# Mutating a minibinder against a Providencia molecular chaperone

The target is a molecular chaperone from Providencia.

Target sequence: MCPPPVTKIAANDGAQLQIRFIGDKLPTNKESVFYLNVLDIAPKPKQINSANMLQFAIQTRIKVFYRPIALINKPDDLINNIKFHLAKDGIIVNNPTPYFLSIANIYLANNESRSITKSSMIAPFSSQIFPSTAVINHGENITMIYIDDTGKQIQYQTKL

Starting binder sequence: MIRRRARTVTVTTPGGLTLTFRLDPRRDILRIQAHNTSPADYDLQVEVFDEDGRLVPVRIERA

The predicted pose of the binder on its target:
Amino acid sequence: MCPPPVTKIAANDGAQLQIRFIGDKLPTNKESVFYLNVLDIAPKPKQINSANMLQFAIQTRIKVFYRPIALINKPDDLINNIKFHLAKDGIIVNNPTPYFLSIANIYLANNESRSITKSSMIAPFSSQIFPSTAVINHGENITMIYIDDTGKQIQYQTKL
Amino acid sequence: MIRRRARTVTVTTPGGLTLTFRLDPRRDILRIQAHNTSPADYDLQVEVFDEDGRLVPVRIERA
């Protein structure tokens, strides 16, 4: 078992790392998501008894989406393919697209106080259930705030 | 055209590392430019996990 490689970065200096995927081939028909776990580890203080010293590492987790070349030209109207269904105890959102759907908010009746989810993500070709204890009626207005490829929040409105 | 295919994100860690990420889709390479803005030396480690939390086989090289 090998530990991850360590890169030393001196004060006021820099480094460039290249991370190459070498395992099994990634799907070509849908996006993949990866999580980078970046640890920055401060050096031990010089003047302290090292036998009793705790070394702190700060972990930063970063989400990375990989888009196969066949999917590079994302149609502008894909959001219209997202389906919303009323379920017994909430709402089901279906993503029939090959792209991840990043959701900042979903709320009902044009009322942000009736939010059913904030900061969620639905994988390609997948559905997710969002529970709600409030009564939800067929035909209610739904507003979804989703995040586009540039990071901009976009409003999409439809009905159940 | 290149902006539509390349994504550059910059984050600063609490320790003072500034990390700039750039994906090169033609080579399946993720580049990380790290700059240490603090007065202390730092060690940097990177791990890659898939959606299920499994470690992804990668080669990590310092350029």
């Amino acid at each position: 078992m090998c530990p991850p490689p360590v890169t030393k970065i001196a004060a006021n200096d820099g480094a460039q790392l290249q991370i190459r995927f070498i395992g099994d081939k990634l799907p070509t028909n849908k996006e993949s998501v990866f999580y980078l776990n970046v640890l920055d580890i401060a050096p031990k203080p010089k003047q302290i008894n090292s036998a009793n010293m705790l070394q702190f590492a700060i972990q930063t987790r970063i989400k990375v989406f990989y888009r196969p070349i066949a999917l590079i030209n994302k149609p502008d109207d894909l959001i219209n393919n997202i389906k919303f269904h009323l379920a017994k105890d909430g709402i089901i959102v279906n993503n029939p697209t090959p792209y991840f759907l990043s959701i900042a908010n979903i709320y009902l009746a044009n009322n942000e106080s009736r939010s059913i989810t904030k900061s969620s993500m639905i994988a390609p070709f997948s559905s997710q259930i969002f529970p709600s204890t409030a009564v939800i009626n067929h035909g209610e207005n739904i507003t979804m705030i989703y995040i586009d490829d540039t990071g901009k929040q976009i409003q999409y409105q439809t009905k159940l | 055209m290149i902006r539509r295919r390349a994504r550059t994100v910059t984050v600063t860690t609490p320790g003072g590392l500034t990390l700039t990420f750039r994906l090169d889709p033609r080579r399946d390479i993720l580049r990380i430019q790290a700059h240490n803005t603090s007065p202390a030396d730092y060690d940097l480690q990177v791990e890659v996990f898939d959606e299920d939390g499994r470690l992804v086989p990668v080669r990590i090289e310092r350029a």

All structures and changes in binding here are computed predictions, not measurements.

## I32V

What does shortening a side chain in the binder's third strand do?

Prediction: Binding is about the same, so the starting design remains the current lead. Valine, like isoleucine, pairs with the backbone of target L17 and rests against target I19.

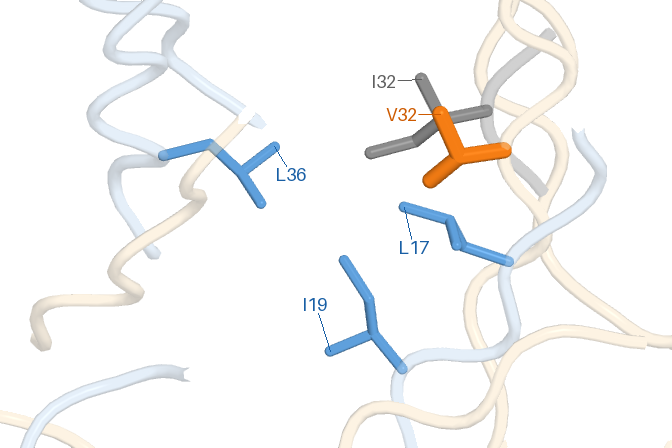
I32V, with the old side chain gray, the new one orange, and target L17, I19 and L36 blue. The close-ups each come from a single predicted structure, whose polar contacts are dashed; some don't hold up in repeat predictions, and the text doesn't count them.

## Y42R

What if arginine replaces tyrosine in the binder's fourth strand?

Prediction: The mutant is predicted to bind more tightly and becomes the current lead. Tyrosine lies against target D40, I41 and A42. Arginine keeps the A42 contact and the backbone hydrogen bond to target I9, and forms a salt bridge with D40. Matching that negative charge probably explains the gain.

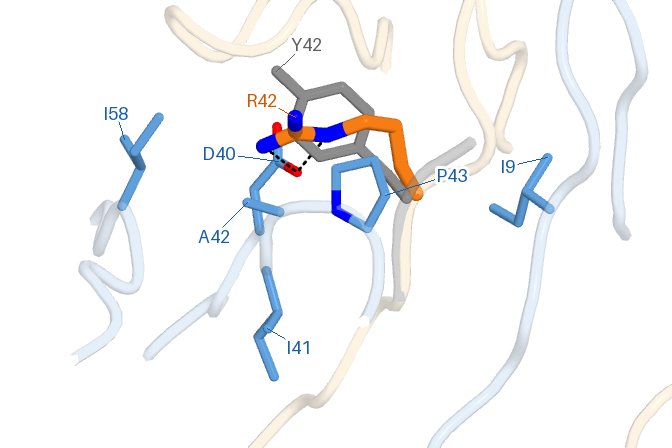
Y42R with target I9, D40, I41 and A42.

## D41G

Does binder loop position 41 need a side chain?

Prediction: Binding hardly changes, and aspartate stays. Glycine gives up contact with target A10 and a hydrogen bond to the target A11 backbone, suggesting that neither contributes much.

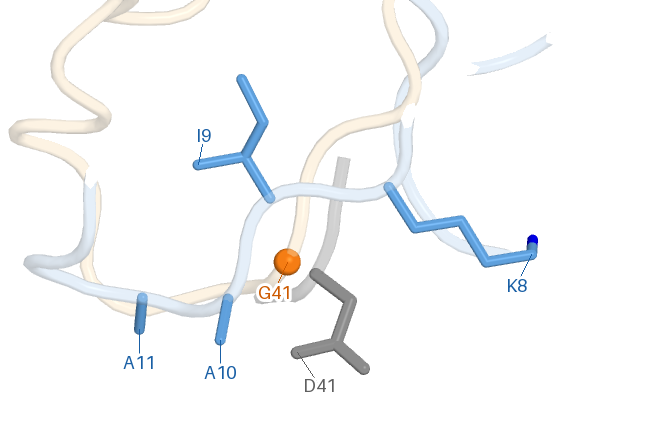
D41G with target A10 and A11.

## I29F

How does an aromatic ring fare in the third strand?

Prediction: The mutant ties with the current lead and is set aside. Phenylalanine meets target Q18 and R20 just as isoleucine does, so its extra bulk finds no new partner.

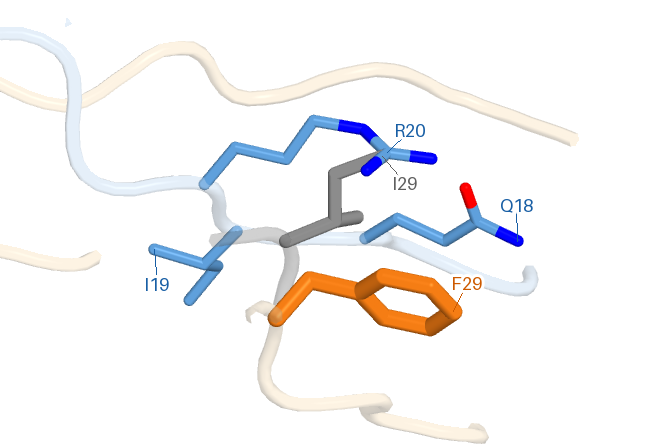
I29F with target Q18, I19 and R20.

## D41N

What if loop position 41 loses its charge but keeps its size?

Prediction: No real change follows, and the current lead stands. Asparagine preserves the hydrogen bond to the target A11 backbone, though contact with target A10 lapses.

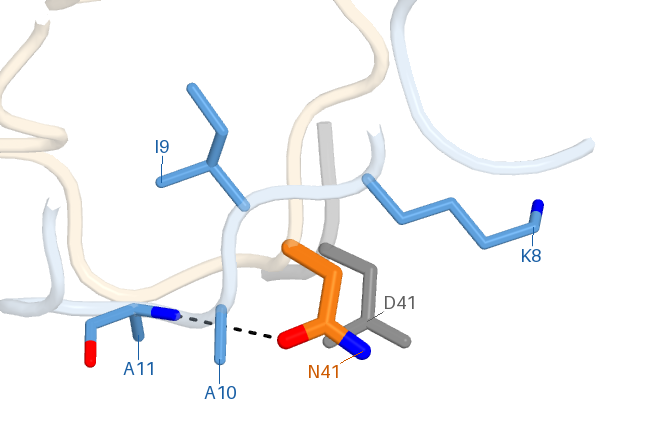
D41N with target A10 and A11.

## I29V

Does a smaller side chain at position 29 matter?

Prediction: Binding stays level, and isoleucine is retained. Valine touches target Q18 but no longer target R20, a contact that seems dispensable.

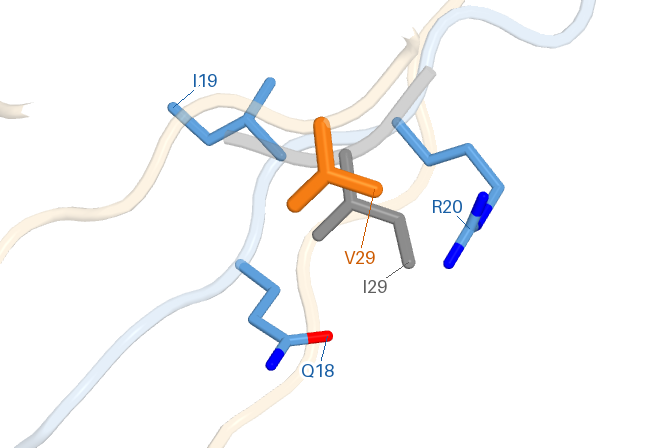
I29V with target Q18, I19 and R20.

## P39V

What happens when a rigid loop proline becomes valine?

Prediction: The mutant is expected to bind about equally well and is not kept. Either residue only grazes target A11, leaving little contact to gain or lose.

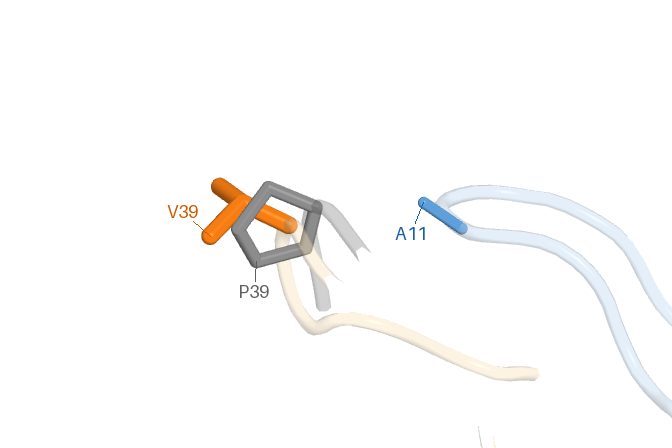
P39V with target A11.

## Q45R

What does another positive charge in the fourth strand do?

Prediction: Binding is essentially unchanged, so glutamine stays. Both residues lie against target P4, V6 and L39 and pair with the L39 backbone. These nonpolar neighbours offer arginine no opposite charge.

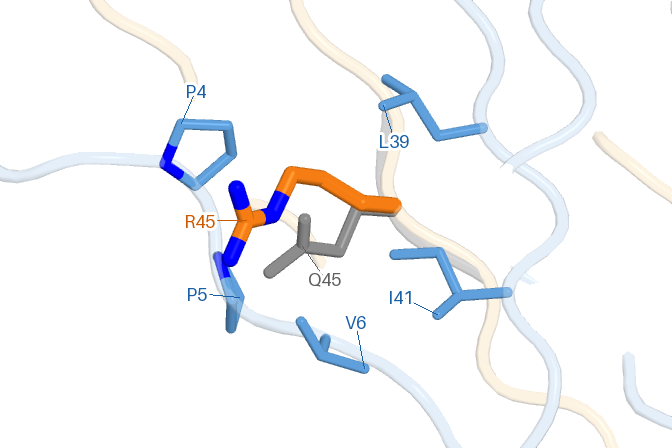
Q45R with target P4, V6 and L39.

## R26D+R27D+D43F

What if two loop arginines turn acidic while a fourth-strand aspartate turns aromatic?

Prediction: Tighter binding is predicted, and all three mutations enter the current lead. Binder D43 touches target V6 and I41 and forms a salt bridge with target K8. Phenylalanine loses that bridge but covers target V6, K8, I41 and P43, keeping the backbone pairing with I41.

In the binder loop, position 26 only brushes target I69 before and after, and position 27 loses its faint contact with target R20. The ring's fit on a largely nonpolar patch is a plausible cause, but no mutant separates it from the charge reversals.

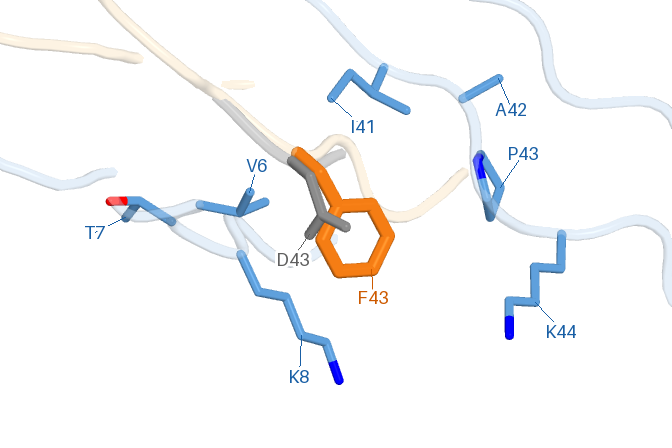
D43F with target V6, K8, I41 and P43.

## I29L

Does moving the side-chain branch at position 29 matter?

Prediction: The outcome is a tie, and the current lead holds. Leucine keeps contact with target R20 and loses target Q18. With phenylalanine and valine also neutral, this site appears tolerant of hydrophobic shape.

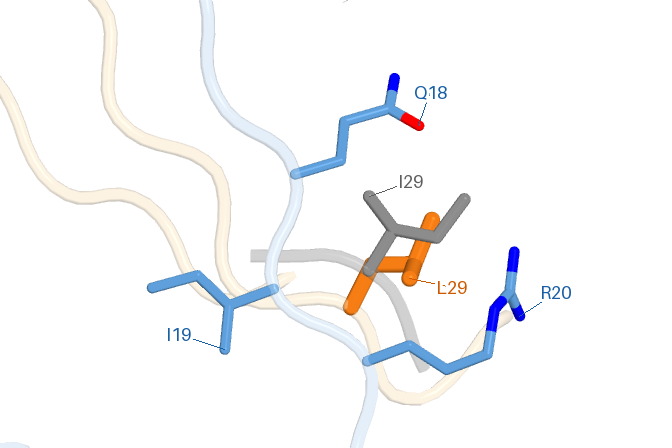
I29L with target Q18, I19 and R20.

## A6H

How does histidine fare in the binder's N-terminal loop?

Prediction: Binding is much as before, and alanine remains. Alanine scarcely reaches target D149, and histidine finds no lasting partner on the target.

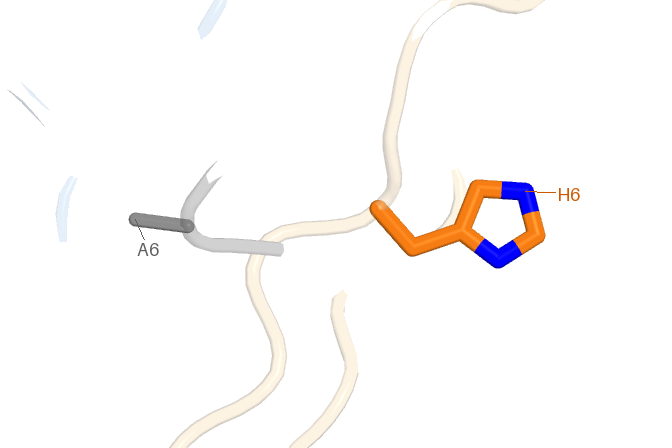
A6H, with the old binder overlaid on the new pose and no target residue near enough to draw.

## R4N+G15H+V58R

What follows from two loop mutations plus an arginine in the fifth strand?

Prediction: This mutant is predicted to bind more weakly and is dropped. Binder position 4 loses its contact with target I72, while H15 settles against target I58, which glycine only skims. Binder R58 keeps valine's contacts with target I19 and F21 but loses target R20.

A positive charge beside hydrophobic residues and another arginine may be costly, as may losing glycine's flexibility. The three effects cannot be separated.

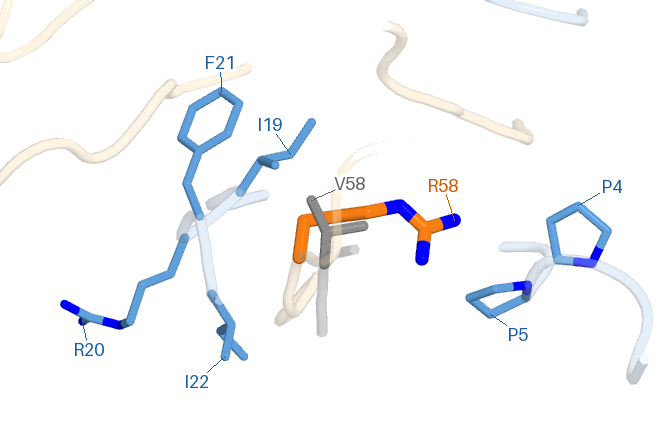
V58R with target I19, R20 and F21.

## I32V

How does valine at position 32 fare now that the binder has changed elsewhere?

Prediction: This time the mutant is predicted to bind more tightly, and it becomes the current lead. Valine retains the backbone pairing with target L17 and the contact with target I19, and now also nestles against target L17. Elsewhere, binder L23 gains contacts with target F21 and Y66.

The smaller residue may let the chains settle together differently. Since the same mutation is neutral in the starting design, its benefit seems to depend on the surrounding sequence.

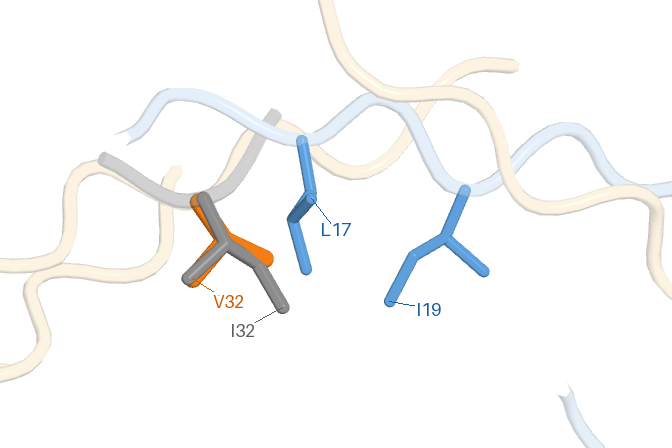
I32V with target L17 and I19.

## L17N+R31H+D41Y

What if the second strand gains an asparagine, the third a histidine, and a loop a tyrosine?

Prediction: The mutant is predicted to bind far more weakly, and none of its mutations is kept. Binder L17 rests on target I9 and D40, whereas asparagine only hydrogen-bonds to D40. Binder H31 makes firmer contact with target Q18 than arginine does. Binder Y41 trades a salt bridge with target K8 and a hydrogen bond to the target A11 backbone for packing against target K8, A10 and P43.

Lost hydrophobic cover over target I9 could explain the drop, but the other two mutations may share the blame.

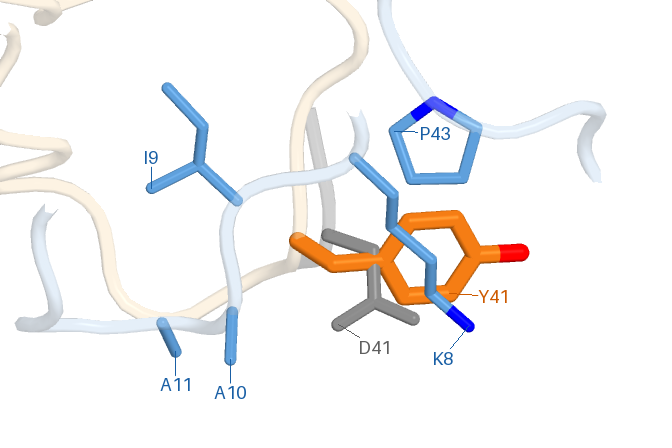
D41Y with target K8, A10, A11 and P43.

## I29R+D41I+Q45A

What comes of charging position 29, making 41 hydrophobic and trimming 45?

Prediction: Weaker binding is expected, so the current lead stays. Binder R29 hydrogen-bonds to target Q18 but brings a like charge close to target R20. Binder I41 touches target K8 without aspartate's polar bonds. Binder A45 holds on to target L39 but loses target P4 and V6, including a hydrogen bond to the P4 backbone. Repulsion and lost packing are both plausible causes, though neither is tested alone.

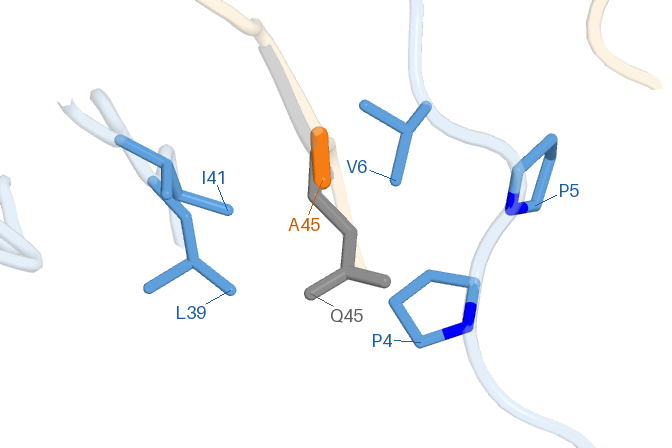
Q45A with target P4, V6 and L39.

## D41G

How does glycine at position 41 fare in the current lead?

Prediction: Binding again holds steady, and aspartate is kept. Glycine forfeits the salt bridge with target K8 and the hydrogen bond to target A11. Losing those bonds alone is therefore unlikely to explain the previous two outcomes.

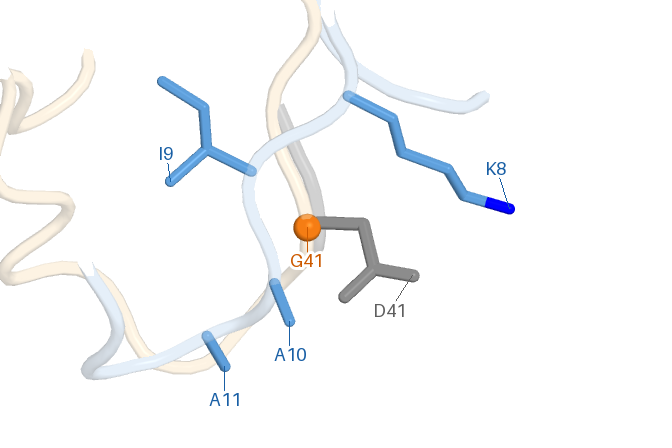
D41G with target K8, A10 and A11.

## E51Q

Does the charge at binder loop position 51 matter?

Prediction: No appreciable difference emerges, and glutamate stays. It leans on target V33 without forming a salt bridge, while glutamine only skirts target V33, Y35 and F100. The charge appears unimportant here.

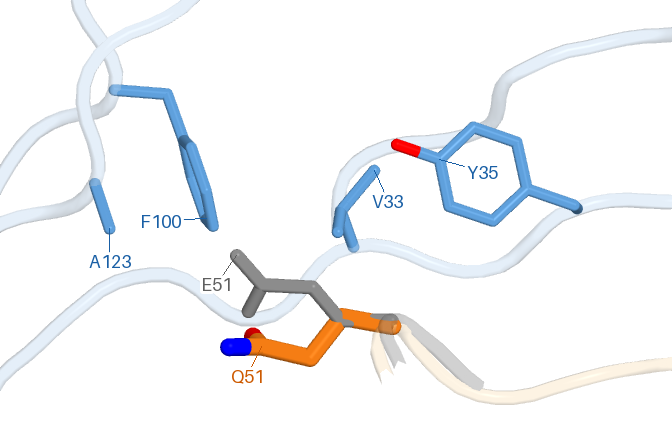
E51Q with target V33, Y35 and F100.

## R26D+R27D+I32V+Y42R+D43F

The best design overall carries these five mutations. It is predicted to bind far more tightly than the starting design, and its interface is modelled with confidence.

Final binder sequence: MIRRRARTVTVTTPGGLTLTFRLDPDDDILRVQAHNTSPADRFLQVEVFDEDGRLVPVRIERA

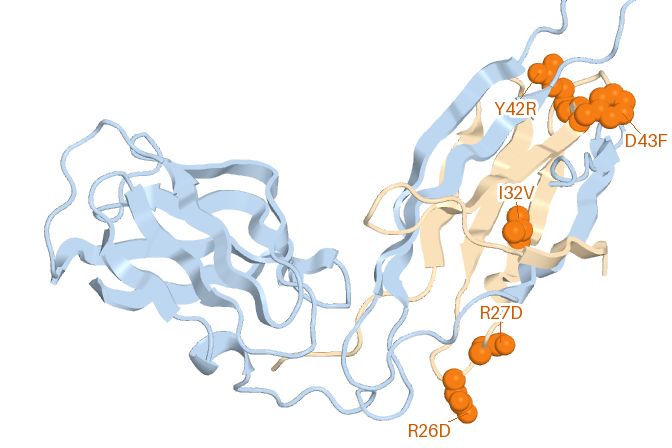
The final complex, with the target pale blue, the binder pale orange, and side chains that differ from the start as orange spheres.

The predictions favor a binder whose third, fourth and fifth strands pair with the target's backbone, with hydrophobic binder residues such as F21, L30 and V46 meeting the surface around target I19 and L36. On that framework, they favor arginine at binder position 42, opposite target D40, and valine at 32 once the other mutations are present. Phenylalanine at 43, over target V6, I41 and P43, is favored as part of a set with aspartates at 26 and 27.

Binder positions 6, 39 and 51 tolerate the mutations tried, 29 accepts several hydrophobic shapes, and 41 accepts glycine or asparagine. More tentatively, since the evidence comes from combined mutations, the predictions favor keeping binder R4, G15, a hydrophobic residue at 17 and a long side chain at 45, and avoiding arginine at 29 or 58, near target R20.